Client: How does this 64-residue minibinder sit on its target, an acetyltransferase from Shewanella?

Target: MQAKVYIIGSSGHAKVVIDAIEAEANYQIAGLLDDFKMVGETTLGYPVIGDLTCISSLAILTEPEPVNLFIAVGDNFNRRAIAEKINAMGQKVNYIRVLHPKASISKYTNIGYGSIVMANATLAPEVQIGSHTIINHNASVDHDSILAAFCSIAPGAVLSGNVHLGELTAIGTGSNIIEKTTVGHNSVIGAGATVTHSIDDNQLAIGCPAKAIKIRAMGEKYLK

Starting design: MDPEAAFANLSEDMQEWVRSTAATFRRLQERRGEPIDDEAADRYFRARLGPDVPPEVGRWVLRR

Co-folded model of the target and the binder:
């Protein structure tokens, strides 16, 4: 019998998360939790069953086992804010990992809880993926790279070996990061950019070679 | 806060991630010949574990 999981979020990103959870088939999706949608609204047939306050009730029902959760929110800062809100509730929770069966993941790779690896992504040996990080479709992360928590690697992005990303950093669609570079925390690498030198914290960097063009505030929107 | 109690309250999967993160940090420090430094360990854990696990829990695991 599959353990149940509750998905936080009901947007477009939640659709891809649902699809990956179904493909992996480790968990049964028991419902969606969303602070901004009405109970009964559906995403791929799964209903919103309540807001985040339901976690406390669900935790009581699952004792002594934690309630299994996945935060299906694409924006890194918002995903972290939701994790902070949930953790402040003080309930015993488990943030599941979602590893699409069509991903190519080395047995020497370590992946933090709450993270997702989508179809056709490749994770090379000795990669460390921090908690609550998104490795999107066709993304590639090469050997010895270390991604902090709440990062996102957009579809088709390529990170070479020994790349380090700080917390909350988003790597844009189809961008390339050469080996032995660092992108700081809360930075955004624009779609199609080629990073050839390290990028500091709190930067928006674009182009080939990528140049920092703007300092980003914490929580600044970067998804349309 | 009691780091042992906080660790015990984590799910088994989250406990394993904390252990794996600590093992990686230890391996990096050994390779560099550097002693374990609490401030460096806390920065490392904070960056990888996020808000779900206080860094003192990671330090407690590291020193076991």
């Amino acid at each position: 019998m599959q353990a149940k999981v509750y998905i936080i979020g009901s947007s477009g990103h939640a659709k891809v998360v649902i699809d990956a959870i179904e493909a992996e088939a480790n968990y049964q999706i028991a419902g969606l939790l969303d602070d901004f949608k009405m109970v009964g609204e559906t995403t791929l047939g799964y209903p919103v069953i309540g807001d985040l306050t339901c976690i406390s009730s669900l935790a009581i029902l699952t004792e002594p086992e934690p309630v299994n959760l996945f935060i299906a929110v694409g924006d890194n800062f918002n995903r972290r804010a939701i994790a902070e809100k949930i953790n402040a509730m003080g309930q015993k929770v488990n943030y599941i990992r979602v590893l699409h069966p069509k991903a190519s993941i080395s047995k020497y790779t370590n992946i933090g809880y709450g993270s997702i690896v989508m179809a056709n992504a490749t994770l090379a040996p000795e990669v460390q993926i921090g908690s609550h990080t998104i490795i999107n479709h066709n993304a590639s992360v090469d050997h010895d790279s270390i991604l902090a928590a709440f990062c996102s690697i957009a579809p088709g992005a390529v990170l070479s070996g020994n790349v380090h990303l700080g917390e909350l950093t988003a790597i844009g669609t189809g961008s390339n990061i050469i080996e032995k570079t660092t992108v700081g925390h809360n930075s955004v690498i624009g779609a199609g950019a080629t990073v050839t030198h390290s990028i500091d914290d709190n930067q928006l960097a674009i182009g080939c070679p990528a140049k920092a063009i703007k300092i980003r505030a914490m929580g600044e929107k970067y998804l349309k | 806060m009691d780091p042992e109690a906080a660790f015990a309250n984590l799910s088994e999967d989250m406990q394993e991630w904390v252990r794996s993160t600590a093992a990686t940090f230890r391996r990096l420090q050994e390779r560099r010949g550097e002693p374990i430094d609490d401030e460096a360990a806390d920065r490392y854990f904070r960056a990888r574990l996020g808000p779900d696990v206080p860094p003192e829990v990671g330090r407690w695991v590291l020193r076991r």

Consultant: It uses its second and third helices and nearby loops. Binder Trp17 lies against target Asn110 through Tyr113, Ile129 and Gly130, while the backbone of binder residues 47 to 49 hydrogen-bonds to target Ala149, Ser131 and Tyr113. Binder Pro51 rests on target Arg80, Glu84 and Phe150. Every structure and outcome here comes from computational prediction rather than an assay.

Client: What about asparagine in place of binder Thr24, which touches and hydrogen-bonds to target Gln128 from the second helix?

Consultant: That is predicted to be deleterious. No reliable pose emerges, so contacts cannot explain it, though asparagine is generally a poor helix former.

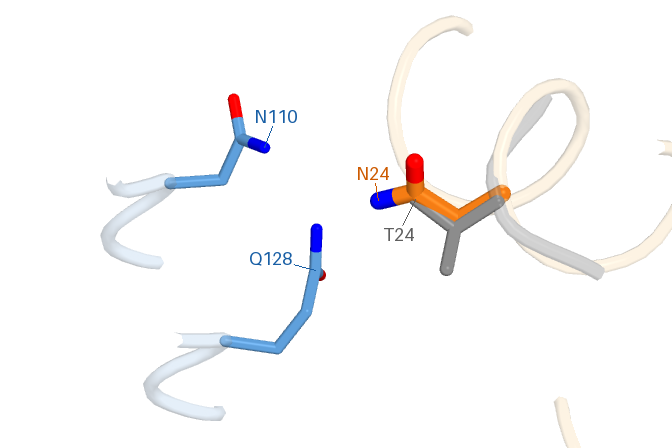
Asparagine (orange) in place of binder Thr24 (gray), overlaid on the earlier pose, with target Asn110 and Gln128 (blue). Each close-up shows one of several predicted models, with close polar atoms joined by dashes; the text follows the consensus of the predictions, so the two can differ.

Client: And glutamate in place of Ser20, on the same binder helix, grazing target Asn110 and Gln128?

Consultant: The prediction is deleterious. The binder's placement becomes uncertain; perhaps a longer, charged side chain fits poorly there.

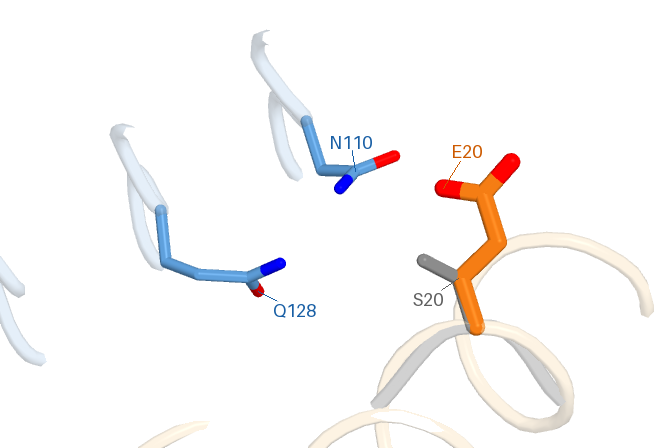
Glutamate in place of binder Ser20, overlaid on the earlier pose, with target Asn110 and Gln128.

Client: In the third helix, the binder's Leu49 hydrogen-bonds through its backbone to target Tyr113. How does histidine fare in its place?

Consultant: This swap is predicted to be deleterious, and leaves no dependable pose. Leucine may help pack the binder so that its backbone meets the target.

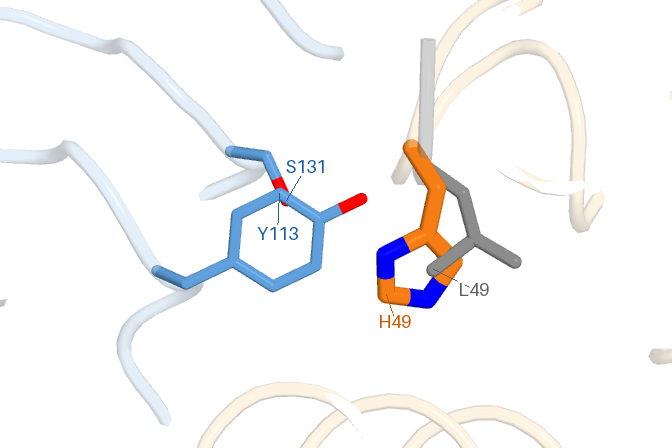
Histidine in place of binder Leu49, overlaid on the earlier pose, with target Tyr113 and Ser131.

Client: Consider glutamine in place of binder Met14, with arginine in place of Ala47. The methionine lies against target Tyr95 and Tyr113, and the alanine shares a backbone hydrogen bond with target Ala149.

Consultant: Together they are predicted to be deleterious. The complex is unresolved. Making a greasy contact polar could be costly, but neither swap can be singled out.

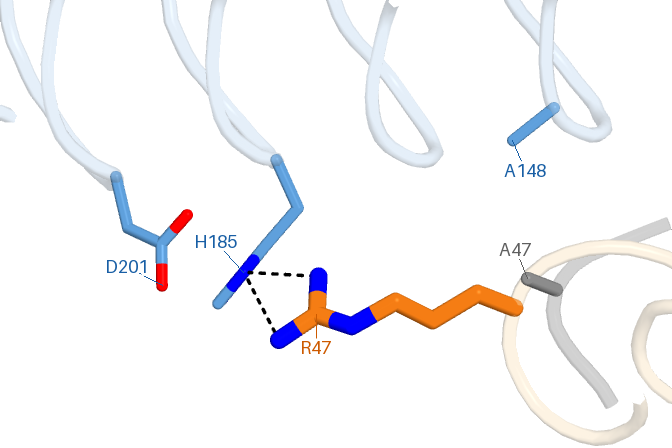
Arginine in place of binder Ala47, with target Ala148, His185 and Asp201.

Client: What of isoleucine in place of binder Ala47 alone, at that backbone link to target Ala149?

Consultant: It comes out as deleterious, with no trustworthy placement. A side chain branched so near the backbone may suit this helical position poorly.

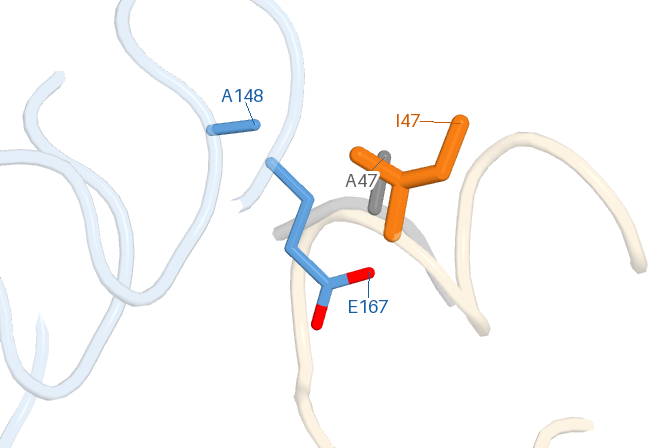
Isoleucine in place of binder Ala47, with target Ala148 and Glu167.

Client: Suppose the binder has tyrosine in place of Trp17 and isoleucine in place of Thr24. Besides its broad packing, the tryptophan hydrogen-bonds to target Ser131; the threonine bonds to target Gln128.

Consultant: That candidate is predicted to be deleterious. Two contact sites change at once and the pose is uncertain, so the cause stays open.

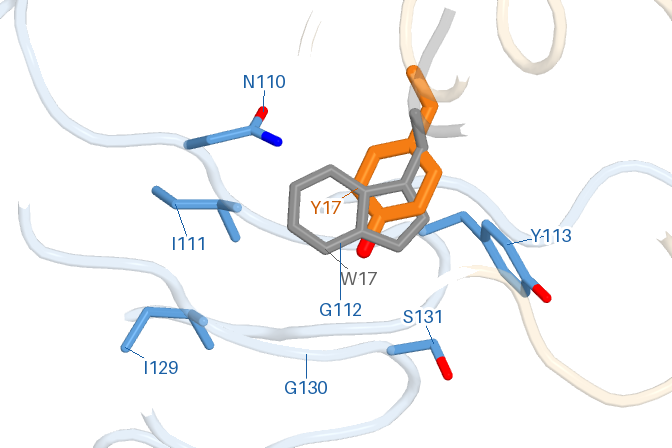
Tyrosine in place of binder Trp17, with target Asn110 through Tyr113 and Ile129 through Ser131.

Client: How about serine in place of binder Asp13, which just brushes target Asn94?

Consultant: Deleterious, by the prediction, and without a settled pose. So faint a contact explains little, though aspartate may stabilize the start of the second helix.

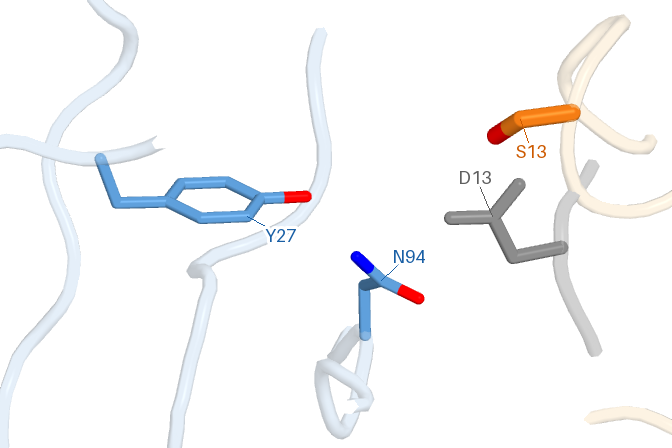
Serine in place of binder Asp13, with target Tyr27 and Asn94.

Client: Take tryptophan in place of binder Ser11, with leucine in place of Met14. The loop serine hydrogen-bonds to target Asn94, and the methionine meets target Tyr95 and Tyr113.

Consultant: The pair is predicted to be deleterious, so the starting sequence remains the working design. No clear arrangement emerges. Losing either serine's small hydroxyl or methionine's flexible reach could matter.

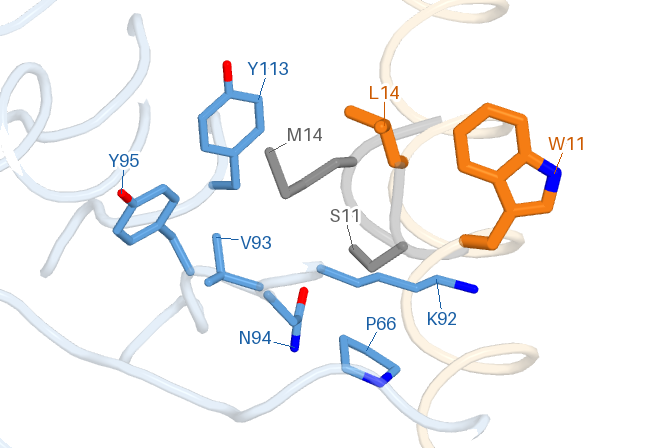
Tryptophan in place of binder Ser11 and leucine in place of Met14, overlaid on the earlier pose, with target Pro66, Asn94, Tyr95 and Tyr113.

Client: What about glycine in place of binder Thr24, with leucine in place of Arg48? The threonine contacts target Gln128, and the arginine's backbone hydrogen-bonds to target Ser131.

Consultant: This candidate is predicted to be strongly beneficial, and both swaps enter the working design. In the binder, Gly24 has no consistent target contact, Leu48 keeps the backbone bonds, and Arg31 gains a salt bridge to target Asp144. Smaller side chains may let the helices settle more comfortably, but the credit cannot be divided between the swaps.

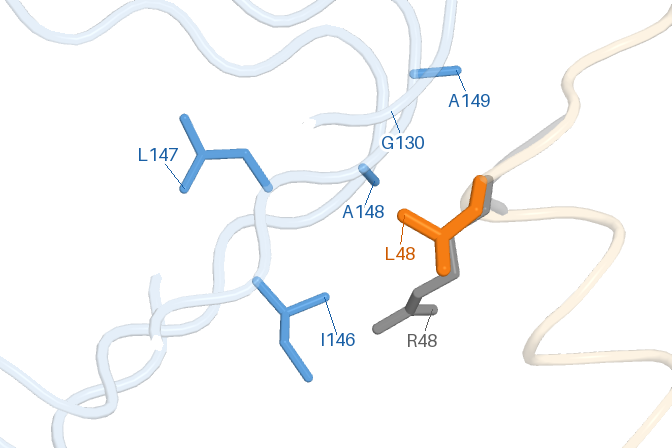
Leucine in place of binder Arg48, with target Gly130 and Ile146 through Ala149.

Client: From there, what does aspartate do in place of binder Leu49, whose backbone bonds to target Tyr113?

Consultant: The predicted effect is strongly deleterious. The backbone keeps that bond and adds one to target Ser131, so the contacts do not explain the loss. As with histidine, a polar replacement may undermine the binder's own packing.

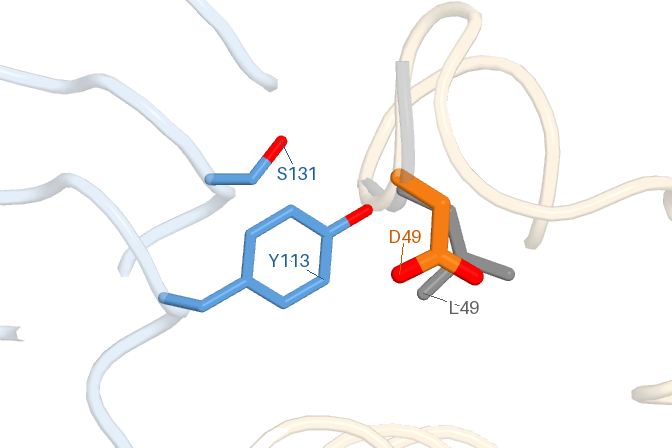
Aspartate in place of binder Leu49, with target Tyr113 and Ser131.

Client: And isoleucine in place of Ser11 with tyrosine in place of Asp52, both in binder loops? The serine now touches target Pro66 as well as Asn94. The aspartate hydrogen-bonds to target Asn87, Tyr113 and His132, and rests against Tyr95.

Consultant: They are predicted to be strongly deleterious, and the binder cannot be placed reliably. Each removes a compact hydrogen-bonding side chain, so either could be responsible.

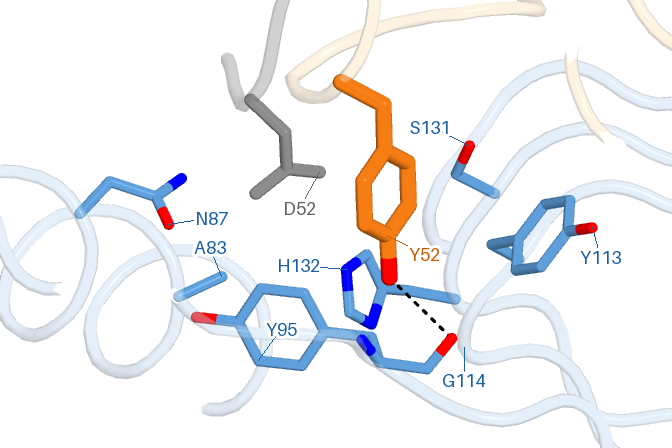
Tyrosine in place of binder Asp52, with target Asn87, Tyr95, Tyr113 and His132.

Client: What happens with tyrosine in place of binder Leu48, whose backbone is bonded to target Ser131?

Consultant: That swap is predicted to be strongly deleterious. The backbone bonds persist, and the tyrosine meets target Gln128 through Gly130, Ile146 and Leu147, but binder Ser20 loses its hydrogen bond to target Asn110. Despite its added contacts, the rigid ring may nudge the neighboring helix out of position.

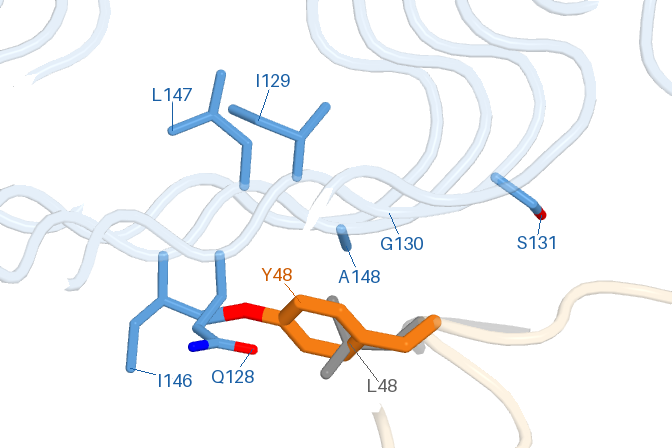
Tyrosine in place of binder Leu48, with target Gln128 through Ser131 and Ile146 through Ala148.

Client: Consider glutamine in place of binder Leu10 and leucine in place of Ser20. The former, in a loop, skims target Lys92; the latter has that bond to target Asn110.

Consultant: The prediction is strongly deleterious, with no convincing pose. Leucine cannot supply serine's side-chain hydrogen bond, although the loop swap may also contribute.

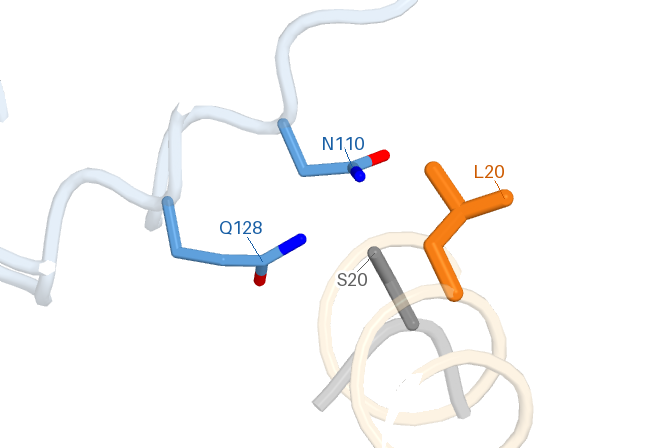
Leucine in place of binder Ser20, overlaid on the earlier pose, with target Asn110 and Gln128.

Client: How does tyrosine fare in place of binder Val53, a loop residue resting on target Tyr113?

Consultant: It is predicted to be deleterious, though that contact survives. Target Asn110 bonds to binder Thr21 instead of Ser20, binder Met14 gains contact with target Asn94, and binder Asp52 loses contact with target Tyr95. The larger ring seems to shift the interface.

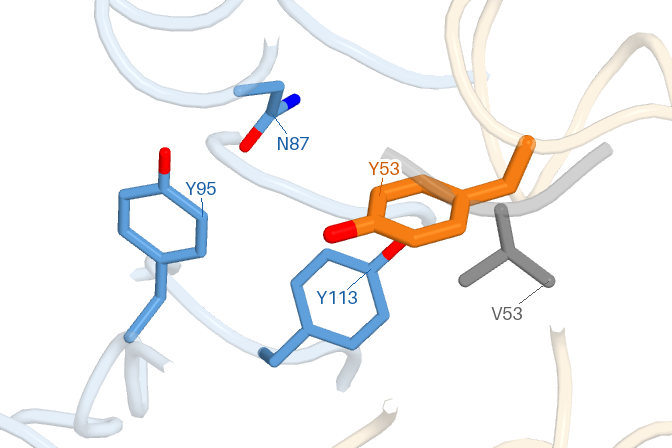
Tyrosine in place of binder Val53, with target Asn87, Tyr95 and Tyr113.

Client: What about glutamate in place of binder Ala47, with its backbone bond to target Ala149?

Consultant: This is predicted to be beneficial and joins the working design. Glutamate retains the bond, lies against target Ala148 and hydrogen-bonds to target His164. Its flexible reach and acceptor tip probably suit that histidine, a pairing that alanine, isoleucine and arginine cannot offer.

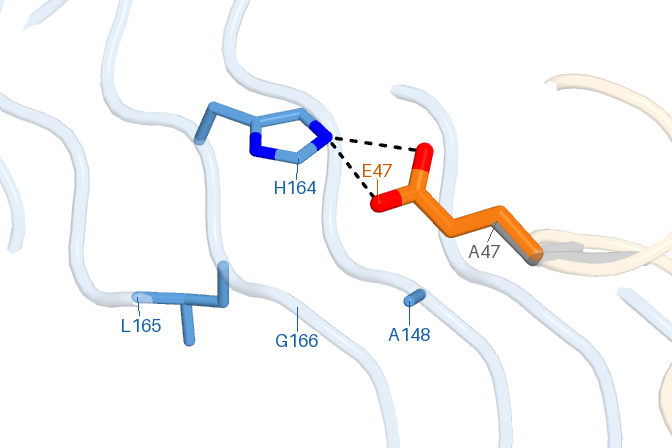
Glutamate in place of binder Ala47, with target Ala148 and His164 through Gly166.

Client: And tyrosine in place of binder Trp17 by itself? The tryptophan still covers target Asn110 through Tyr113, Ile129 and Gly130, and bonds to Ser131.

Consultant: Here the prediction is beneficial, and the swap is carried forward. Tyrosine keeps the packing along target Asn110 through Tyr113 and hydrogen-bonds to the backbone of target Ile129. Binder Thr21 gains a bond to target Asn110, binder Arg27 a salt bridge to target Glu126, and binder Leu48 contact with target Gly130, while binder Asp52 loses its bond to target Tyr113.

The smaller ring may let the helix seat better. The earlier loss with tyrosine could therefore reflect the accompanying isoleucine or the different surrounding sequence.

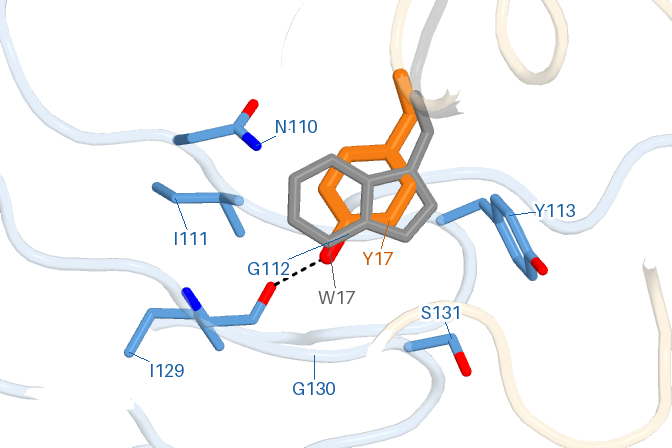
Tyrosine in place of binder Trp17, with target Asn110 through Tyr113 and Ile129 through Ser131.

Client: What does alanine do in place of binder Val53, which leans on target Tyr113?

Consultant: It is predicted to be strongly deleterious, leaving the pose undetermined. Since tyrosine also lost ground, this position probably favors an intermediate size.

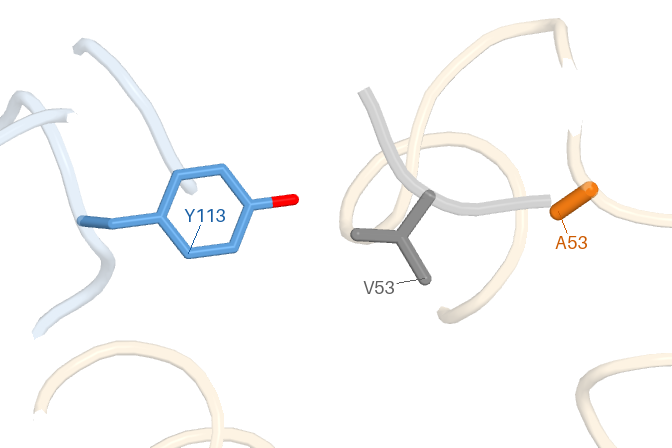
Alanine in place of binder Val53, overlaid on the earlier pose, with target Tyr113.

Client: Which design comes out best?

Consultant: The binder with tyrosine in place of Trp17, glycine in place of Thr24, glutamate in place of Ala47 and leucine in place of Arg48. It is predicted to be far better than the start, with a confidently modelled interface.

Final design: MDPEAAFANLSEDMQEYVRSTAAGFRRLQERRGEPIDDEAADRYFRELLGPDVPPEVGRWVLRR

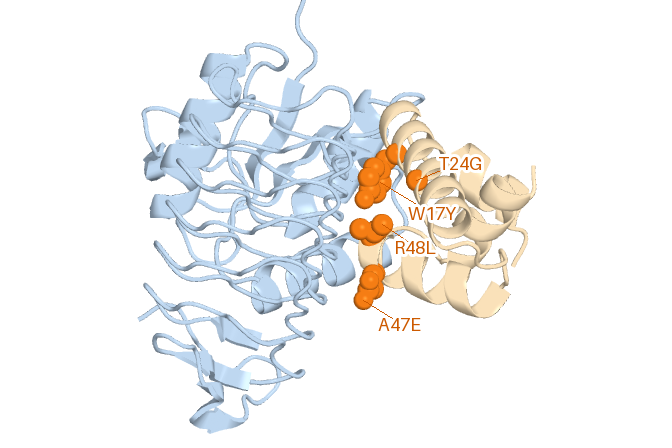
The whole final complex, with the target pale blue, the binder pale orange and side chains that differ from the start as orange spheres.

Client: So what does this target want from a binder?

Consultant: On the second helix, the predictions favor tyrosine at binder position 17, against target Asn110 through Tyr113, and methionine at 14, against target Tyr95 and Tyr113. Farther along, binder Thr21 bonds to target Asn110, and binder Arg27 and Arg31 pair with the acidic patch of target Glu126 and Asp144.

On the third helix, they favor backbone bonds to target Ala149, Ser131 and Tyr113, with binder Glu47 reaching target His164, leucine at binder position 49, and binder Leu48 together with Gly24. In the binder's loops, they favor keeping Ser11 and Asp52 for hydrogen bonds, and Pro51 and Val53 for compact packing.

In the binder, they argue against tyrosine at 48 or 53, alanine at 53, polar residues at 49, isoleucine at 47 and asparagine at 24. Even the lightly engaged Asp13 and Ser20 appear worth keeping.